Biochemist: The target is a SixA phosphatase family protein from Luteimonas. Where does the 90-residue minibinder sit?

Structural biologist: Against a site made mostly of loops, where basic side chains and histidines lie beside small residues. Every structure and outcome here is computed, and none is measured.

Biochemist: The target sequence is MTFIVVRHAEKAADDPRDPTLNDAGQARAQRLVALLRDEALVAIYATQYRRTRQTATPLATARRLAVTGYDAARSADDFAAALREAHRSGTVLVVGHSNTVPGIVAALCGCTTEAMPESEYDRISRVRIGNDGRRTLHIERGAP

The starting binder is MSRVERAVAAITSDEIEMLRDLLERAGRSSAAERRRILRQIVRNLRDSFRRRYPGGSRRDLKRFISRVLREYFSGTRAARRFYSEILRLA

This is the structural model for those sequences.
């Protein structure tokens, strides 16, 4: 069982309440298709905000998966528990926000995670949960 | 600069946008739903604070919340309306 958790890609200045992705963000969303090509993806989650949904959309389209909504403000512990209850195998992508991703990852791995600064869009957090229940976290950085 | 001040300065635009949305929702909500939303605001701010200042006290947490509301939401009616309740719930 693998959970891949990322922040939404780079946002535009088009709407102060619910911005869309800028050009760099759209390019980053497209790169997720290639980066996750070999993952046995079974589900994709994004919040109610356009920037998270647009980050997920290229991969969702390529893999013929729906983007399942979740409330960005939901408790990380509650959301992580729901994800583990709903998914026992395969790979799940979760797109969140700089203030929510570290907490979701920490709740999934049972470990500590670092805060995300405003400028960080390239952290890819992979939590593996083995059949024995052992949990591991692997963090990688994408190219600019 | 104090640890609390550093934590306030490190608040991201994602956090501000989410807090604004929750405050607006609380202002439009029934009393029961409003209480649920205000508890969620406090939980989110506590998690944000703890990630940046793990050793911080409850008093430090209340200073953090107060500073966030004052620095980012001073012109926001919902923030003024719910200020005391948010701090009480923290």
């Amino acid at each position: 069982m693998t959970f891949i958790v990322v922040r939404h890609a780079e946002k535009a200045a088009d709407d102060p309440r619910d911005p869309t992705l800028n050009d760099a963000g759209q390019a980053r969303a497209q790169r997720l298709v290639a980066l996750l090509r070999d993952e046995a993806l079974v589900a994709i989650y994004a919040t109610q905000y356009r920037r998270t949904r647009q980050t997920a959309t290229p991969l969702a389209t390529a893999r013929r998966l729906a983007v399942t909504g979740y409330d960005a403000a939901r408790s990380a512990d509650d959301f992580a528990a729901a994800l583990r209850e709903a998914h026992r195998s395969g790979t799940v992508l979760v797109v969140g926000h700089s203030n929510t991703v570290p907490g979701i990852v920490a709740a999934l791995c049972g470990c500590t995670t670092e805060a995300m600064p405003e400028s960080e869009y390239d952290r890819i957090s992979r939590v593996r949960i083995g059949n024995d229940g052992r949990r591991t976290l692997h963090i990688e950085r994408g190219a600019p | 600069m104090s640890r609390v001040e550093r934590a306030v300065a490190a608040i991201t635009s994602d956090e501000i946008e989410m807090l604004r949305d929750l405050l607006e929702r609380a202002g439009r909500s029934s009393a029961a739903e409003r209480r649920r939303i205000l508890r969620q605001i406090v939980r989110n701010l506590r998690d944000s604070f703890r990630r940046r200042y793990p050793g911080g006290s409850r008093r430090d947490l209340k200073r953090f919340i107060s500073r966030v509301l004052r620095e980012y939401f001073s012109g926001t009616r919902a923030a003024r309306r719910f200020y005391s309740e948010i701090l009480r719930l923290a």

The first trial is D14N. Asp14, in the binder's second helix, forms salt bridges with target Arg7, Lys11 and Arg51 and hydrogen bonds with His8 and Ser98. Keep or toss?

Structural biologist: Toss; predicted binding worsens sharply, and no reliable pose emerges. Asparagine has nearly the same shape, so the negative charge probably matters in this basic pocket.

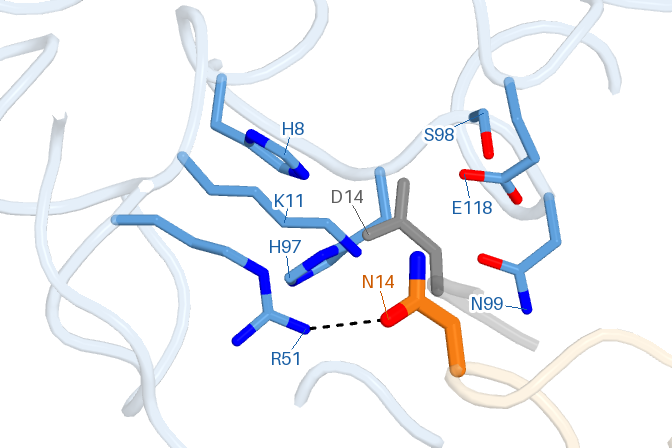
D14N near target His8, Lys11 and Arg51, with the old side chain gray, the new one orange and target residues blue. Each close-up shows one of several predicted models, with close polar atoms joined by dashes; the description keeps to bonds found in a majority of the models.

Biochemist: Say we combine D14S+N44I+R51F. In the binder's third helix, Asn44 grazes target Ala73, while Arg51 rests on Pro102, Glu114 and Ala115 and hydrogen-bonds to Thr113. Gain, loss or no real change?

Structural biologist: A large predicted loss, with no dependable placement. Losing Asp14's charge could suffice, though the substitutions can't be separated.

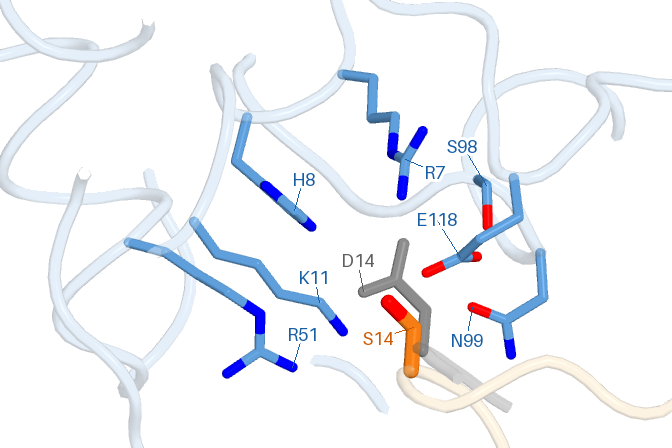
D14S with target Arg7, Lys11 and Arg51.

Biochemist: With D14H replacing that salt-bridging aspartate, is binding tighter or looser than in the best design so far?

Structural biologist: Far looser in the prediction, and the pose is uncertain. Histidine can hydrogen-bond, but it is bulkier and presumably cannot balance the pocket's positive charge.

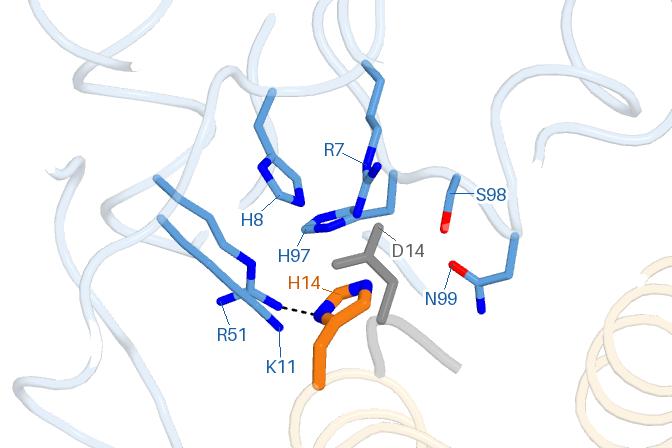
D14H with target Arg7, His8 and His97.

Biochemist: Along the second helix, binder Glu17 pairs with target Lys11 and Arg51, Glu24 with Arg17, and Arg25 with Asp71. Does E17D+E24V+R25W leave binding unchanged?

Structural biologist: No, computed binding goes down, without a trustworthy pose. Shortening one charged side chain and removing two others may disrupt those salt bridges.

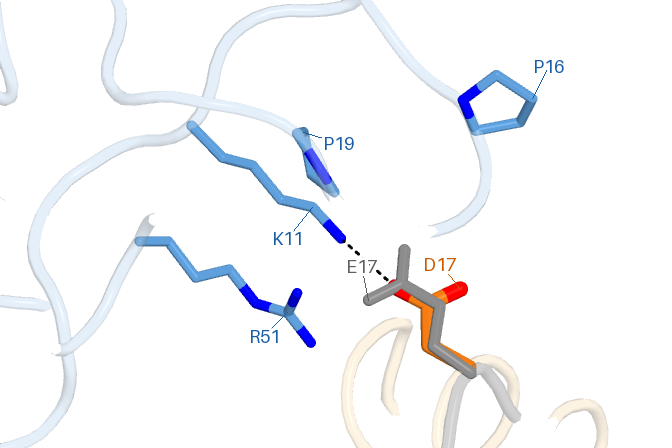
E17D with target Lys11 and Arg51.

Biochemist: What's R51Q likely to do? That's the binder arginine touching target Pro102, Thr113, Glu114 and Ala115.

Structural biologist: Likely enhance binding greatly, so it is carried forward. Gln51 retains only Pro102 and Ala115, so the contacts don't explain the gain. A smaller, neutral side chain may suit this largely nonpolar patch.

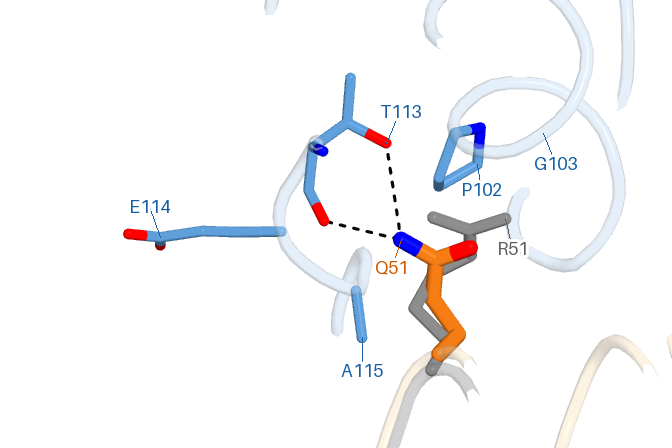
R51Q with target Pro102, Thr113 and Ala115.

Biochemist: Binder Glu15 lies against target Asn99. E15Y: keep or toss?

Structural biologist: Toss; modelled binding is much worse. Tyr15 still touches Asn99, but binder Arg43 loses target Ser75. Perhaps the ring shifts the binder, or the acid was useful.

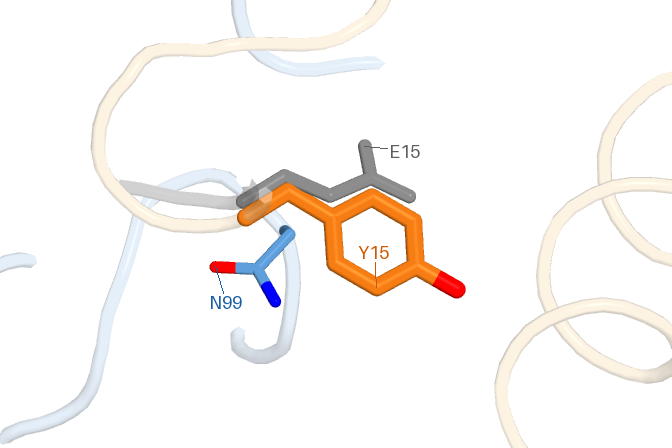
E15Y beside target Asn99.

Biochemist: Suppose D14W+E15L+E17G replaces the binder acids facing the target's basic pocket and Asn99. Gain or loss?

Structural biologist: A heavy predicted loss, with no convincing pose. The charges disappear, tryptophan may crowd the pocket, and glycine can weaken a helix. Any of these could contribute.

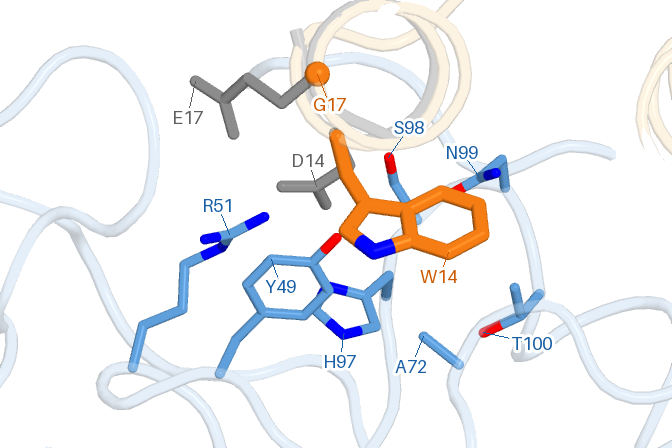
D14W and E17G laid onto the earlier design's pose, near target Tyr49, Arg51 and His97.

Biochemist: Binder Leu22 touches target Ala73, Arg43 touches Ser75, and Gln51 touches Pro102 and Ala115. Is L22I+R43Q+Q51K tighter or looser?

Structural biologist: Much looser, as modelled. Ile22 keeps Ala73, Gln43 has no lasting contact, and binder Met18 trades Ala73 for Thr100. Lys51 adds a hydrogen bond to Thr113 but restores a positive charge. That charge or the lost Ser75 contact might be costly; neither is isolated.

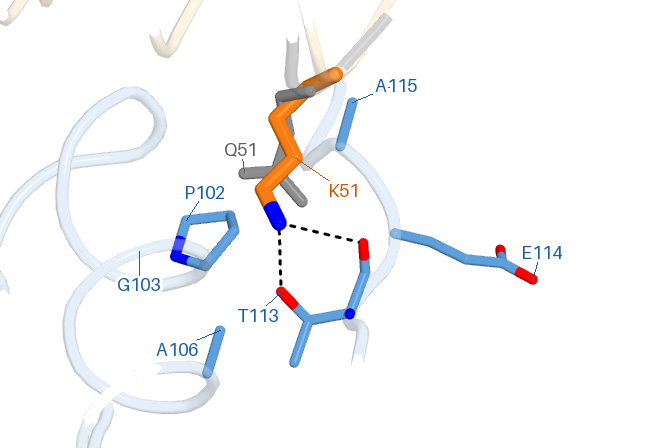
Q51K with target Pro102, Thr113 and Ala115.

Biochemist: Val68, in the binder's fourth helix, makes no persistent target contact. Does V68A leave binding unchanged?

Structural biologist: No, predicted binding goes up, and we keep it. Ala68 makes no steady contact either, so any effect is presumably indirect. Alanine favors helices more than valine does and may settle the fold.

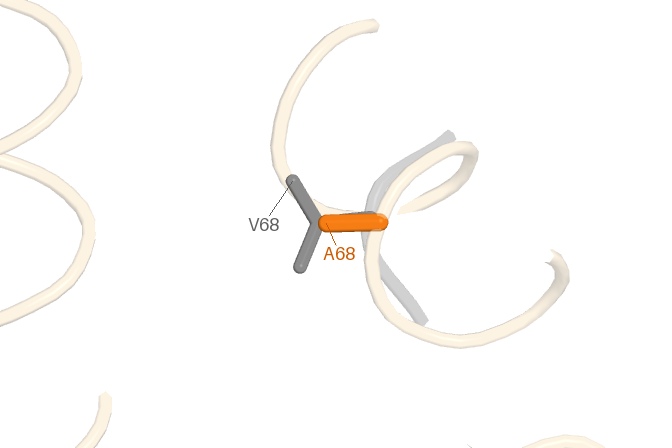
V68A, with no target residue close enough to draw.

Biochemist: Binder Glu15 touches target Asn99, Met18 now touches Ala72 and Ala73, and Asn44 hydrogen-bonds to Ala73's backbone. What's E15D+M18I+N44M likely to do?

Structural biologist: Likely enhance binding, and all three stay. Asp15 hydrogen-bonds to Asn99, Ile18 moves onto Tyr49 and His97, and Met44 rests against Ala73. Binder Asp14 gains a hydrogen bond to His97 while losing its Lys11 salt bridge. The fit around the pocket may be snugger, but no single substitution can take the credit.

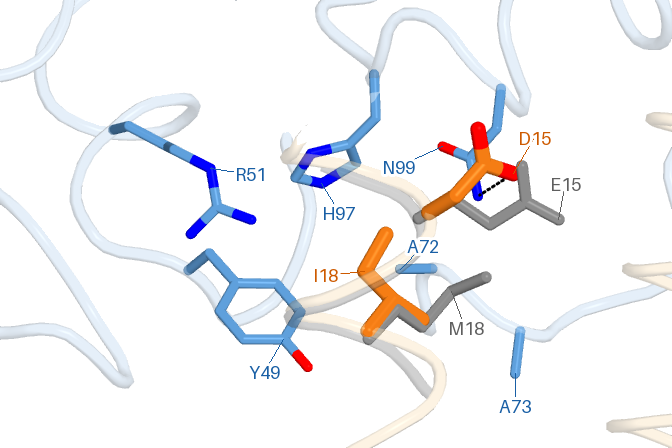
M18I and E15D with target Tyr49, His97 and Asn99.

Biochemist: Thr12, in a binder loop, hydrogen-bonds to target Ser98 and touches Glu118. Binder Arg43 now bonds to Ala73's backbone and touches Ser75, and Met44 covers Ala73. Keep or toss T12R+R43Y+M44S?

Structural biologist: Toss; computed binding falls steeply, and the placement is unreliable. Arginine may be too long for threonine's spot, and serine offers little packing surface, but the causes are entangled.

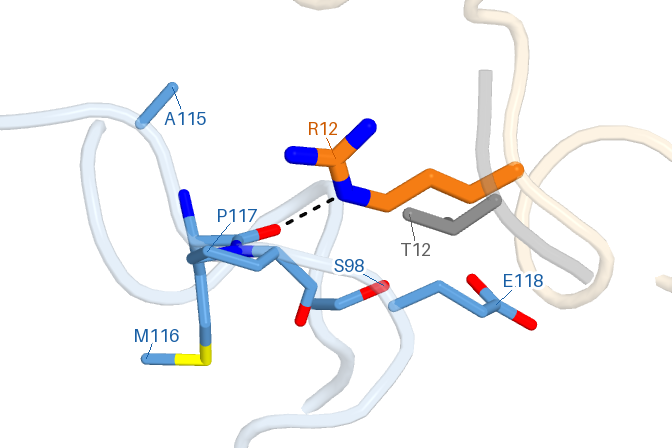
T12R with target Ser98 and Glu118.

Biochemist: Say we introduce D14A. Binder Asp14 currently pairs with target Arg7 and Arg51 and hydrogen-bonds to His8, His97 and Ser98. Gain or loss?

Structural biologist: A large predicted loss, with no credible pose. Alanine can hardly crowd anything, which points to the missing carboxylate.

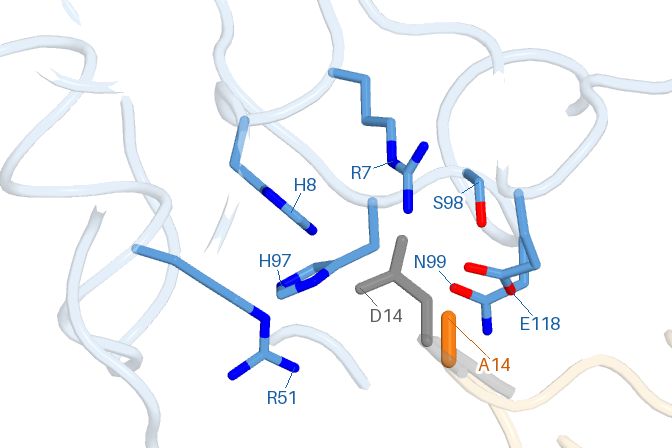
D14A with target Arg7, Arg51 and His97.

Biochemist: Binder Ser13 hydrogen-bonds to target Lys11 and Glu118. Is S13N tighter or looser?

Structural biologist: Looser, by prediction. Asn13 keeps the Glu118 bonds and packs against that residue, but loses Lys11. The small hydroxyl seems better placed to reach both.

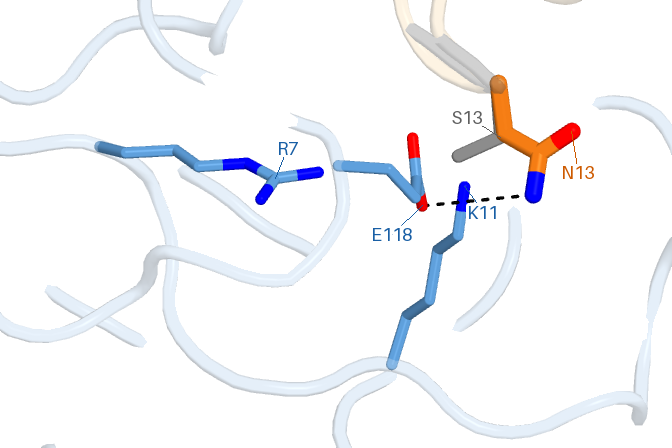
S13N with target Lys11 and Glu118.

Biochemist: Does R43Y alone leave binding unchanged, given the binder arginine's contacts with target Ala73 and Ser75?

Structural biologist: No, modelled binding goes down. Tyr43 keeps Ser75 but bonds to the backbone of Ala76 instead of Ala73, apparently a poorer exchange. The drop is smaller than with T12R+R43Y+M44S, suggesting the other two added harm.

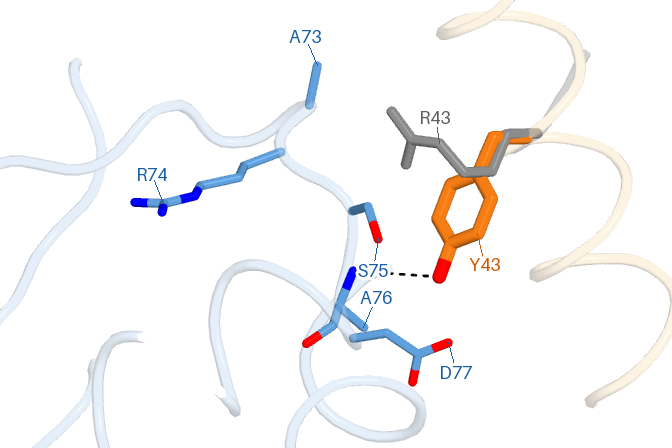
R43Y with target Ala73, Ser75 and Ala76.

Biochemist: What's E24V alone likely to do? Binder Glu24 forms a salt bridge with target Arg17.

Structural biologist: Likely nothing much, so the best design so far stands. Val24 only brushes Arg17, so that bridge seems dispensable. This hints that E17D or R25W drove the earlier loss, although the background has since changed.

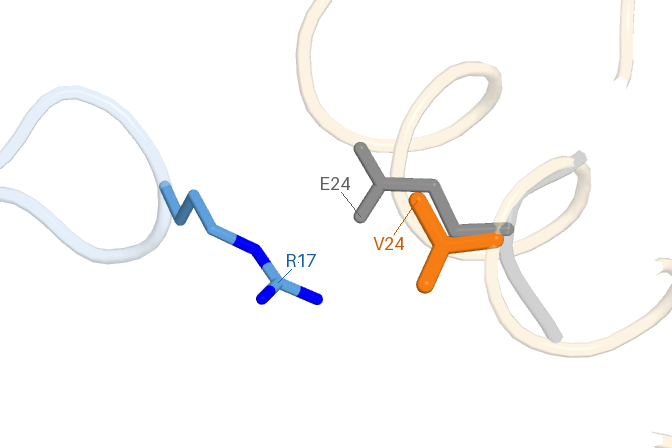
E24V beside target Arg17.

Biochemist: Binder Ile18 sits against target Tyr49 and His97. I18V: keep or toss?

Structural biologist: Toss; predicted binding worsens greatly. Val18 keeps Tyr49 but touches Ala72 instead of His97. One carbon shorter, it probably leaves the space beside His97 unfilled.

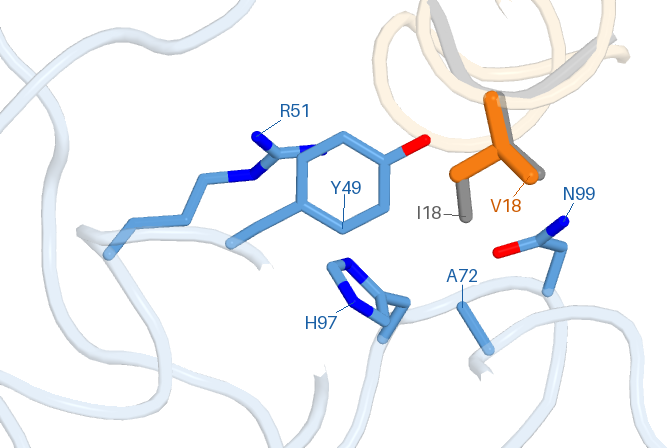
I18V with target Tyr49, Ala72 and His97.

Biochemist: And with D14Y replacing the binder aspartate held between target arginines and histidines, gain or loss?

Structural biologist: A severe computed loss, with no settled pose. Like every other replacement tried here, tyrosine lacks the negative charge, and its ring probably fits poorly too.

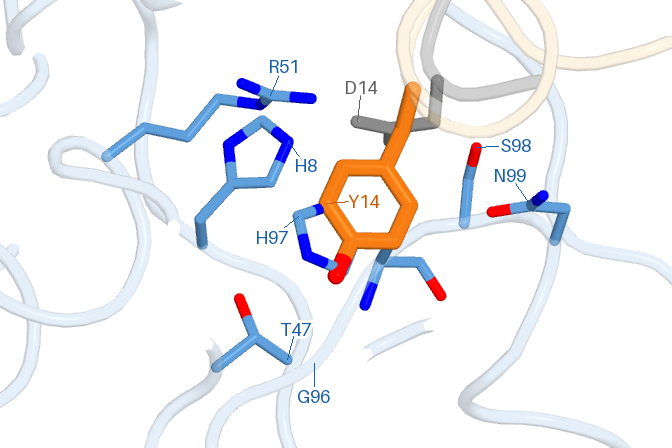
D14Y laid onto the earlier design's pose, near target His8, Arg51 and His97.

Biochemist: Binder Leu22 leans on target Ala73. Is L22Y tighter or looser?

Structural biologist: Looser, in the model. Tyr22 keeps Ala73 and adds hydrogen bonds to Gln48 and Asp71, while binder Gln40 also gains contact with Ala73. The contacts don't explain the loss; perhaps the new bonds fail to repay the cost of displacing water.

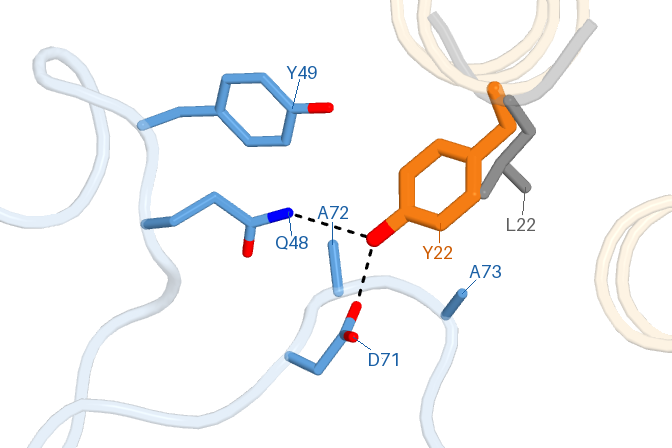
L22Y with target Gln48, Asp71 and Ala73.

Biochemist: Which design is best overall?

Structural biologist: The one carrying E15D+M18I+N44M+R51Q+V68A. It is predicted to bind far better than the start, with a confidently modelled interface.

Its sequence is MSRVERAVAAITSDDIEILRDLLERAGRSSAAERRRILRQIVRMLRDSFRQRYPGGSRRDLKRFISRALREYFSGTRAARRFYSEILRLA

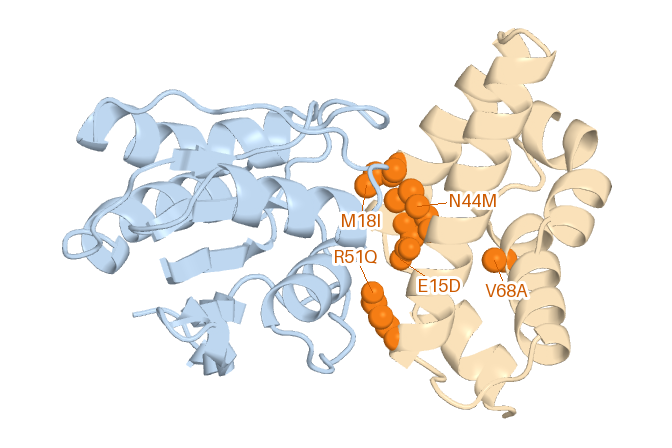
The final complex, with the target pale blue, the binder pale orange and side chains that differ from the start as orange spheres.

Biochemist: So what does this target want from a binder?

Structural biologist: The predictions favor, above all, Asp14 reaching into the pocket of target Arg7, His8, Arg51, His97 and Ser98. Around it they favor small hydroxyl side chains, Thr12 and Ser13, near target Glu118, and Ile18 filling the space by Tyr49 and His97. Binder Asp15 bonds to target Asn99 and Glu17 pairs with Lys11 and Arg51, though neither residue's contribution is isolated.

Farther out, they favor binder Leu22, Arg43 and Met44 around target Ala73, neutral Gln51 against Pro102 and Ala115, and Ala68 away from the interface. Binder position 24 tolerates valine. They argue against removing the charge at binder position 14, shortening Ile18, swapping Ser13 for asparagine, restoring arginine at 51, or placing tyrosine at 15, 22 or 43, even where it makes new hydrogen bonds.